The surface this minibinder covers on Enterococcus coenzyme PQQ synthesis protein D (PqqD) takes in a largely hydrophobic helix, a short strand, and a group of helices bearing aromatic and charged side chains. Every structure and every effect on binding described here is computed, not measured.

Target sequence: MTNKTSAALNAETDQLLDRVYQMKPGLHYEVRDGIVFVIKEQNAWIQRMLRKIKYKIPETSEMELDQYGSFIFQQIDGQRDVREIGERLGEAYEEANAQLYDRLLLYLNHLEKNEKYIERVS

Starting binder, 68 residues with two helices: SEAEIRAVERAAFLREVAEIREYKASIQRQIDAINAKDGGKGSGISLYGILPNFSKVQREKERIAASR

Predicted complex (target, then binder):
Amino acid sequence: MTNKTSAALNAETDQLLDRVYQMKPGLHYEVRDGIVFVIKEQNAWIQRMLRKIKYKIPETSEMELDQYGSFIFQQIDGQRDVREIGERLGEAYEEANAQLYDRLLLYLNHLEKNEKYIERVS
Amino acid sequence: SEAEIRAVERAAFLREVAEIREYKASIQRQIDAINAKDGGKGSGISLYGILPNFSKVQREKERIAASR
Repeated sequence: MTNKTSAALNAETDQLLDRVYQMKPGLHYEVRDGIVFVIKEQNAWIQRMLRKIKYKIPETSEMELDQYGSFIFQQIDGQRDVREIGERLGEAYEEANAQLYDRLLLYLNHLEKNEKYIERVS
Repeated sequence: SEAEIRAVERAAFLREVAEIREYKASIQRQIDAINAKDGGKGSGISLYGILPNFSKVQREKERIAASR
């Protein structure tokens, strides 16, 4: 059981909401009708293997984000913090206000740590 | 040998697939916990497309592994 005070827990939450993210340098993406497609180069080894069996695939692949993820992604500019992104998200989509920051923080952590699309500025 | 190289590559792919499955399950548990906090009021909101994208990546990796 932790002995953290209510003020200490609020400070930890504020630190999370004060984070600022930016796109990783060199990230390729396109926006089509408000939907973000992150464009990735195919692994050269995989491309070489598939060509050996005469199977043609594109040199790049696309990861399509959904409507909410595309909106959030487009708010990431190296200056807006998580708090402001969340405010804009909830204004644009009323249904997104349900547990908004829990979902938003999980999503941003996924983009940063798992997909490596974004990085912290602060 | 060639057979040993193929076995190592296959094992690495299978480990990667297993890691993706475990991460997907972990994300799903976190989504379920978030949704439970308000009695399911937000249950119609996916985690912004994370799970469908994992399924695409997992299927692609499994397809490549099977072609070997």

Each round alters the parent sequence, meaning the best binder design so far.

## Round 1: N53F

What happens when N53F puts an aromatic ring on helix 2?

Result: The variant is predicted to bind worse and is dropped. An amide capable of hydrogen bonding is gone, but neither design is placed reliably on the target, so the cause is unclear.

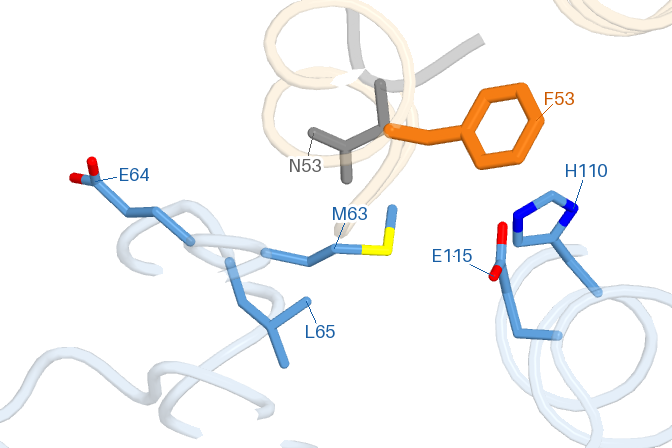
N53F is shown with the old side chain in gray, the new in orange, and target residues, including M63, E64 and H110, in blue. These views use one predicted model apiece and draw its polar contacts as dashes; the text goes by what most predictions agree on, which may be fewer bonds.

## Round 2: K37H

How does K37H, a shorter and mostly neutral side chain in helix 1, fare?

Result: A weaker binder is expected, so K37 stays. Both complexes are too uncertain to say why.

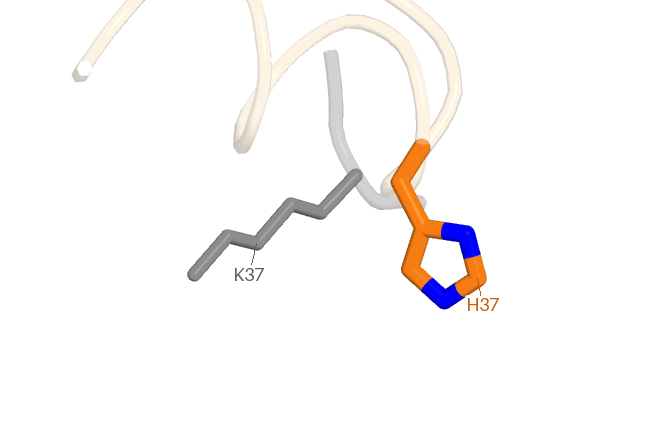
K37H is shown with the old binder laid onto the new pose and no target residue nearby.

## Round 3: Y48I

Can isoleucine stand in for tyrosine in helix 2, as Y48I?

Result: This design is predicted to bind worse, and Y48 remains. The ring and hydroxyl disappear, though there are no trustworthy contacts to compare.

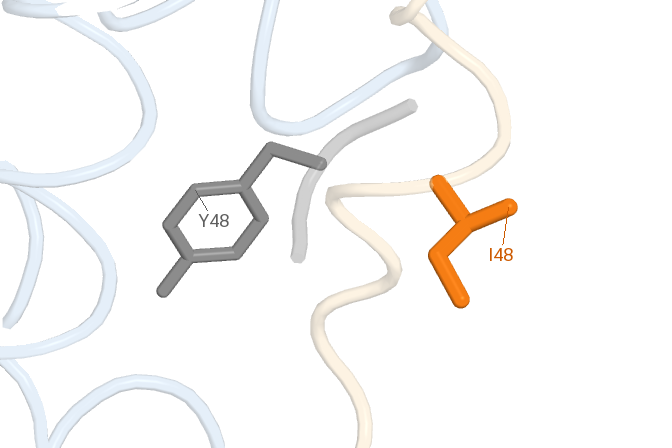
Y48I is shown with the old binder overlaid on the new pose and no target residue in range.

## Round 4: K56M

What if K56M removes a charge from helix 2 but keeps a long side chain?

Result: It is expected to be a weaker binder and is set aside. The binder's placement is still unresolved, leaving the loss unexplained.

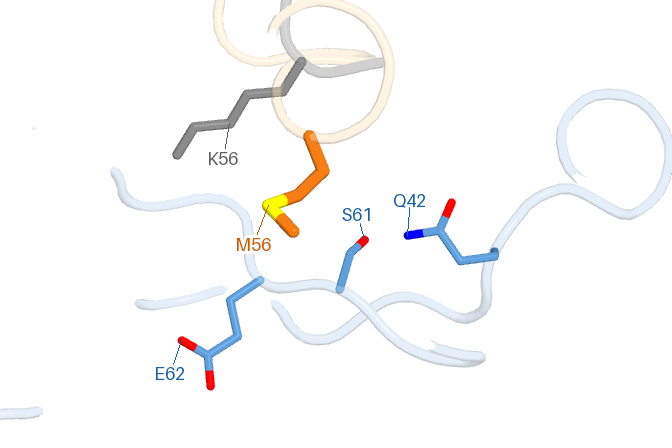
K56M appears near the target's Q42, S61 and E62, with the old binder laid onto the new pose.

## Round 5: K24R

Does it matter when K24R trades one positive side chain for another in helix 1?

Result: The variant is predicted to bind better and becomes the parent sequence. The binder now has a credible placement, yet R24 makes no consistent contact that would account for the gain.

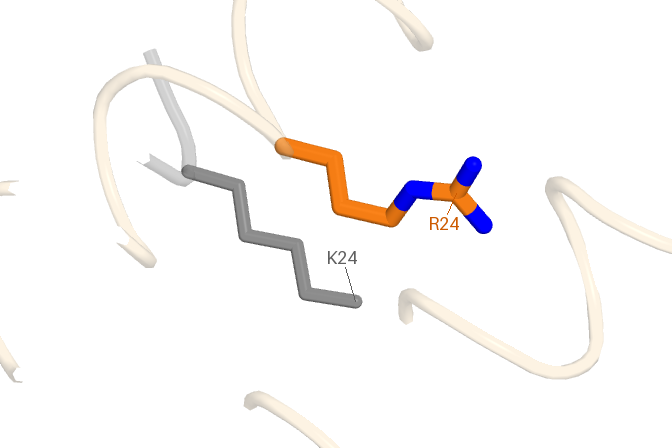
K24R is shown with no target residue close enough to draw.

## Round 6: Q30V

What does Q30V, a short branched residue in helix 1, do?

Result: A much weaker binder is expected, and Q30 is kept. Glutamine rests against the target's L106, whereas with valine the whole complex becomes uncertain. Its combination of reach and a polar tip may suit this spot.

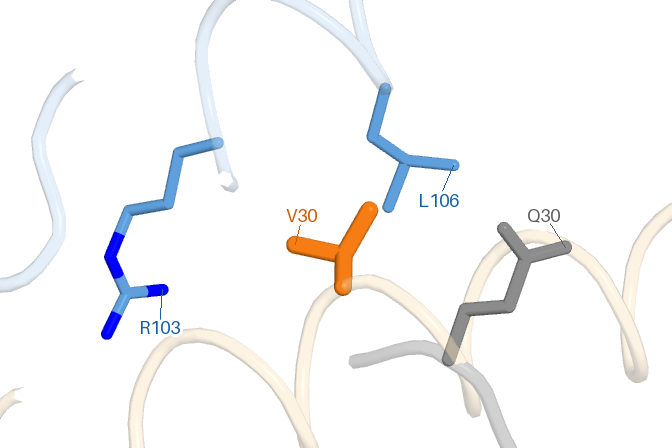
Q30V is overlaid on the earlier pose beside the target's R103 and L106.

## Round 7: F54L

And if F54L exchanges a ring for a smaller aliphatic group in helix 2?

Result: The design is predicted to bind far better, and the change is carried forward. F54 has no lasting contact, but L54 packs against the target's H110, and the binder's I45 gains contact with the target's A96. Leucine plausibly fits where the rigid ring cannot.

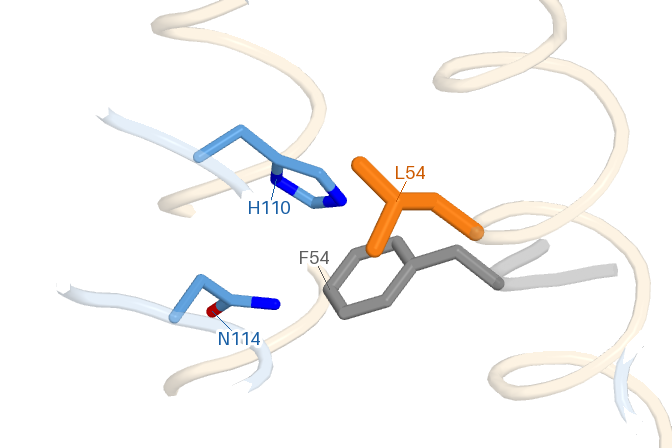
F54L is shown beside the target's H110 and N114.

## Round 8: I64K

What follows when I64K places a charge late in helix 2?

Result: The variant is predicted to bind far worse, so I64 stays. With lysine, the binder loses its defined placement. I64 has no steady target partner in this parent sequence, so the contacts offer no explanation.

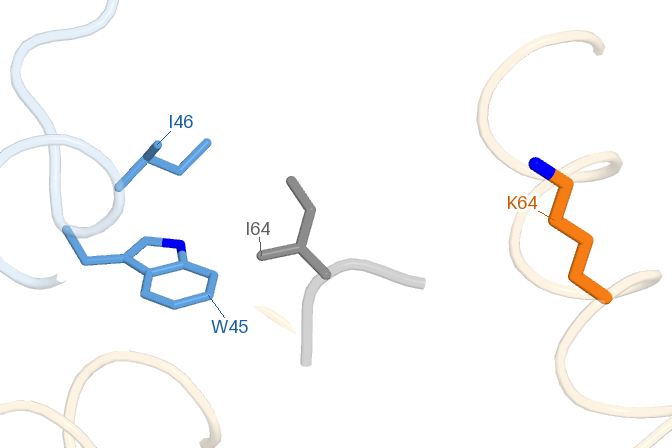
I64K is overlaid on the earlier pose near the target's W45 and I46.

## Round 9: F13L

How does helix 1 take F13L, from phenylalanine to leucine?

Result: This is expected to be a stronger binder and becomes the parent sequence. F13 lies against the target's W45, while L13 holds no regular contact. Losing a contact does not itself explain an improvement.

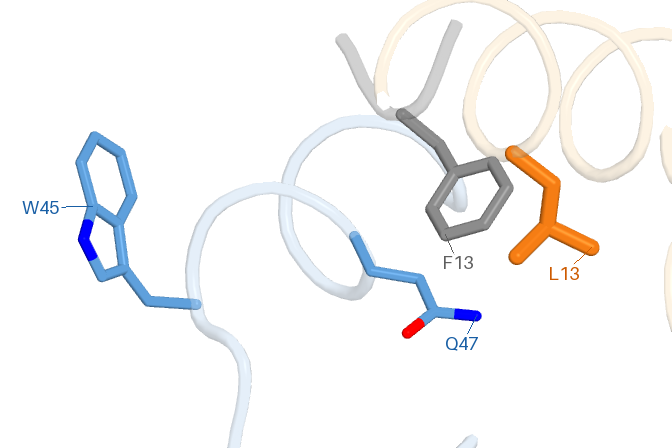
F13L is shown with the target's W45 and Q47.

## Round 10: Q30M and Y48E

What comes of pairing Q30M in helix 1 with Y48E in helix 2?

Result: The design is predicted to bind far worse, and both changes are discarded. In the parent sequence, Q30 meets the target's L106, and Y48 nestles among the target's Y68, I72, R103 and Y107. The variant cannot be placed reliably. Burying a carboxylate among mostly nonpolar groups could be costly, but the two changes cannot be judged separately.

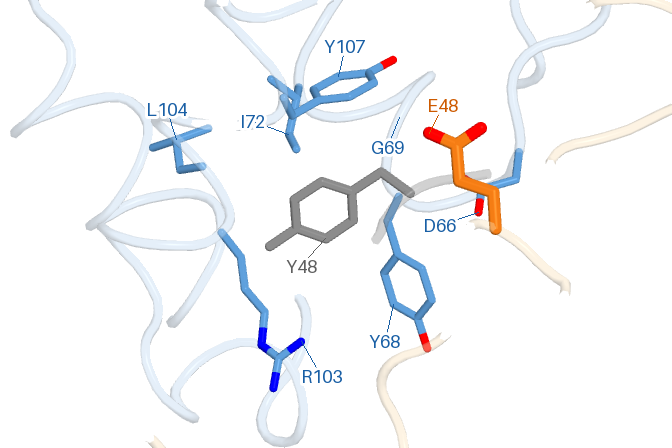
Y48E is overlaid on the earlier pose among target residues including Y68, I72, R103 and Y107.

## Round 11: G49F

What happens when G49F gives a helix 2 glycine a large side chain?

Result: A far weaker binder is expected, so G49 remains. Glycine's backbone hydrogen bonds to the target's D66, while F49 instead leans on the target's Y107. The binder shifts, and its G42 backbone gains a hydrogen bond to the target's R103. The ring probably prevents the close approach that glycine allows.

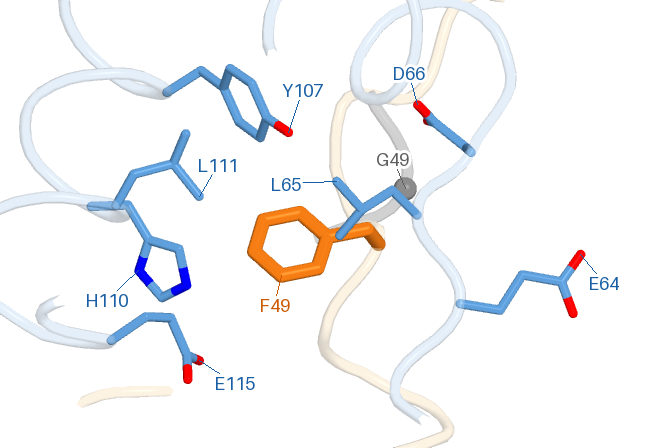
G49F is shown among target residues including D66, Y107 and H110.

## Round 12: I45A

Does trimming the connecting loop's isoleucine with I45A make a difference?

Result: The variant is predicted to bind about as well, and the parent sequence stands. Packing on the target's Y68, E95 and A96 is lost, perhaps offset by the binder's V8 meeting the target's W45.

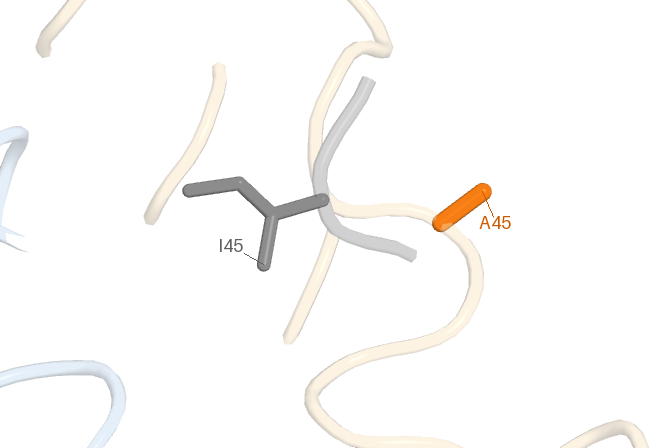
I45A is shown with the old binder laid onto the new pose and no target residue near enough to draw.

## Round 13: R68L

What about R68L, which makes the binder's terminal side chain hydrophobic?

Result: It is predicted to bind better and is adopted. Arginine only grazes the target's Y55, while leucine packs on both L50 and Y55 there, apparently a better match for this nonpolar patch. The binder's E2 and I5 also reach the target's I53, with I5 touching the target's M49 too.

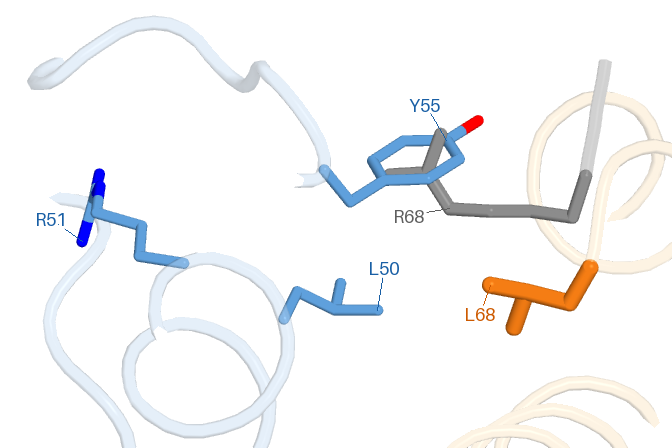
R68L is shown with the target's L50, R51 and Y55.

## Round 14: E9W

How does E9W, a bulky aromatic early in helix 1, compare?

Result: Predicted binding is essentially unchanged, and the change is not kept. E9 already touches the target's I46 and L50, and tryptophan adds the target's W45. Elsewhere, binder D38 meets target Q99, while a hydrogen bond between binder G42 and target R103 is lost. These effects may cancel.

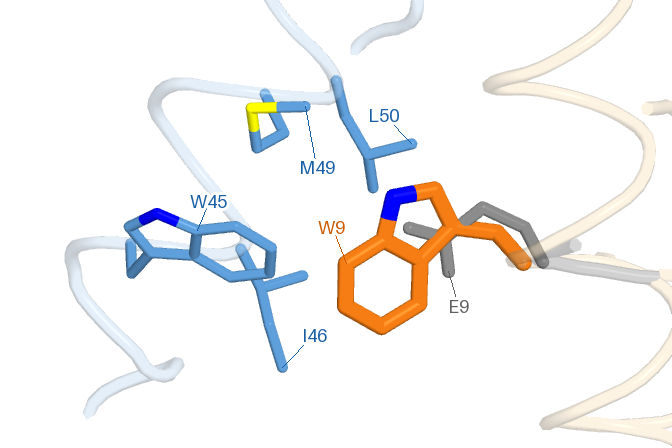
E9W is shown against the target's W45, I46, M49 and L50.

## Round 15: E9I and P52R

What do E9I in helix 1 and P52R in helix 2 do together?

Result: A stronger binder is expected, and both enter the parent sequence. Position 9 moves from the target's I46 and L50 to its M49 and L50. R52 hydrogen bonds to the backbone of the target's E64, where proline has no steady contact. Nonpolar packing or the new bond could be responsible, but neither change is tested alone.

Elsewhere, binder A12 and L13 gain target W45 and I46, respectively, and binder S43 replaces G42 in bonding to target R103. Binder I45 and Y48 lose target E95 and Y68, respectively.

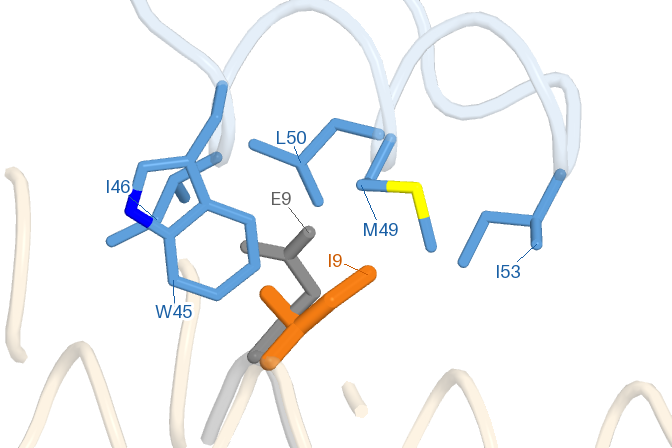
E9I is shown with target residues including I46, M49 and L50.

## Round 16: A12G

What is the effect of removing a methyl group from helix 1 with A12G?

Result: The variant is predicted to bind similarly, and A12 is retained. Alanine sits against the target's W45 and I46, while glycine merely brushes I46, suggesting that this packing contributes little.

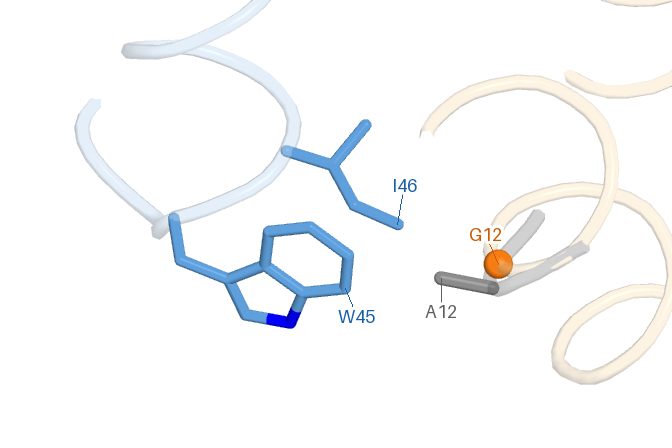
A12G is shown beside the target's W45 and I46.

## Round 17: I50Y

What if I50Y brings a ring and a hydroxyl to helix 2?

Result: The design is predicted to bind far worse, so I50 stays. Isoleucine packs on the target's Y107 and H110. Tyrosine leaves Y107, touches the target's M63, L65, H110 and E115, and hydrogen bonds to the last two. However, binder S46, L47 and K56 lose their respective contacts with target Y68, R103 and E62. The larger residue seems to gain partners at its neighbors' expense.

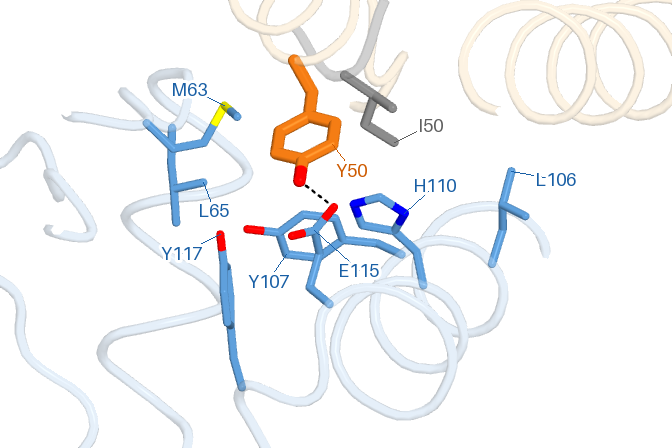
I50Y is shown among target residues including M63, L65, Y107, H110 and E115.

## What does this target want?

The best design comes from round 15 and carries E9I, F13L, K24R, P52R, F54L and R68L. It is predicted to bind far better than the start.

Final sequence: SEAEIRAVIRAALLREVAEIREYRASIQRQIDAINAKDGGKGSGISLYGILRNLSKVQREKERIAASL

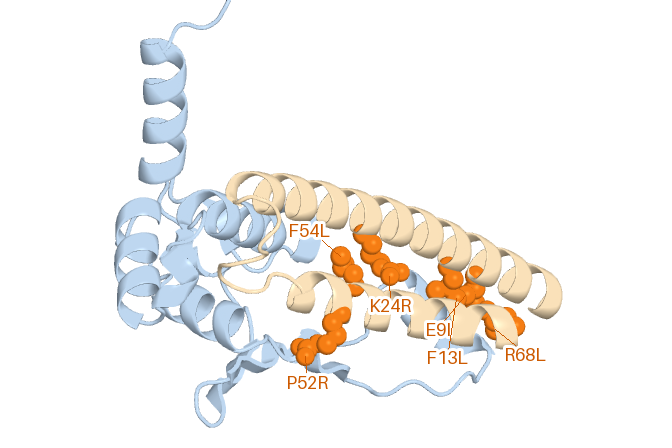
The final complex is shown with the target in pale blue, the binder in pale orange, and side chains that differ from the start as orange spheres.

The predictions favor medium-sized aliphatic side chains, the binder's L47, I50 and L54, against the target helix bearing L106, Y107 and H110. Polar binder residues complete this contact: Q30 rests on target L106, Y23 and N35 hydrogen bond to target H110 and R103, and K37 forms a salt bridge with target D102.

The target's hydrophobic patch from W45 to Y55 is matched by the binder's nonpolar I5, I9, L13, I64 and L68. Along the target's strand, the models place hydrogen bond donors, binder R52, N53 and K56, against the backbone of E62 and E64.

The predictions also favor keeping the binder's Q30 and Y48, along with R24, whose benefit is unexplained. They disfavor large rings at binder positions 49, 50, 53 and 54, and lysine at 64. Extra contacts from one side chain count for little if they unseat the rest of the interface.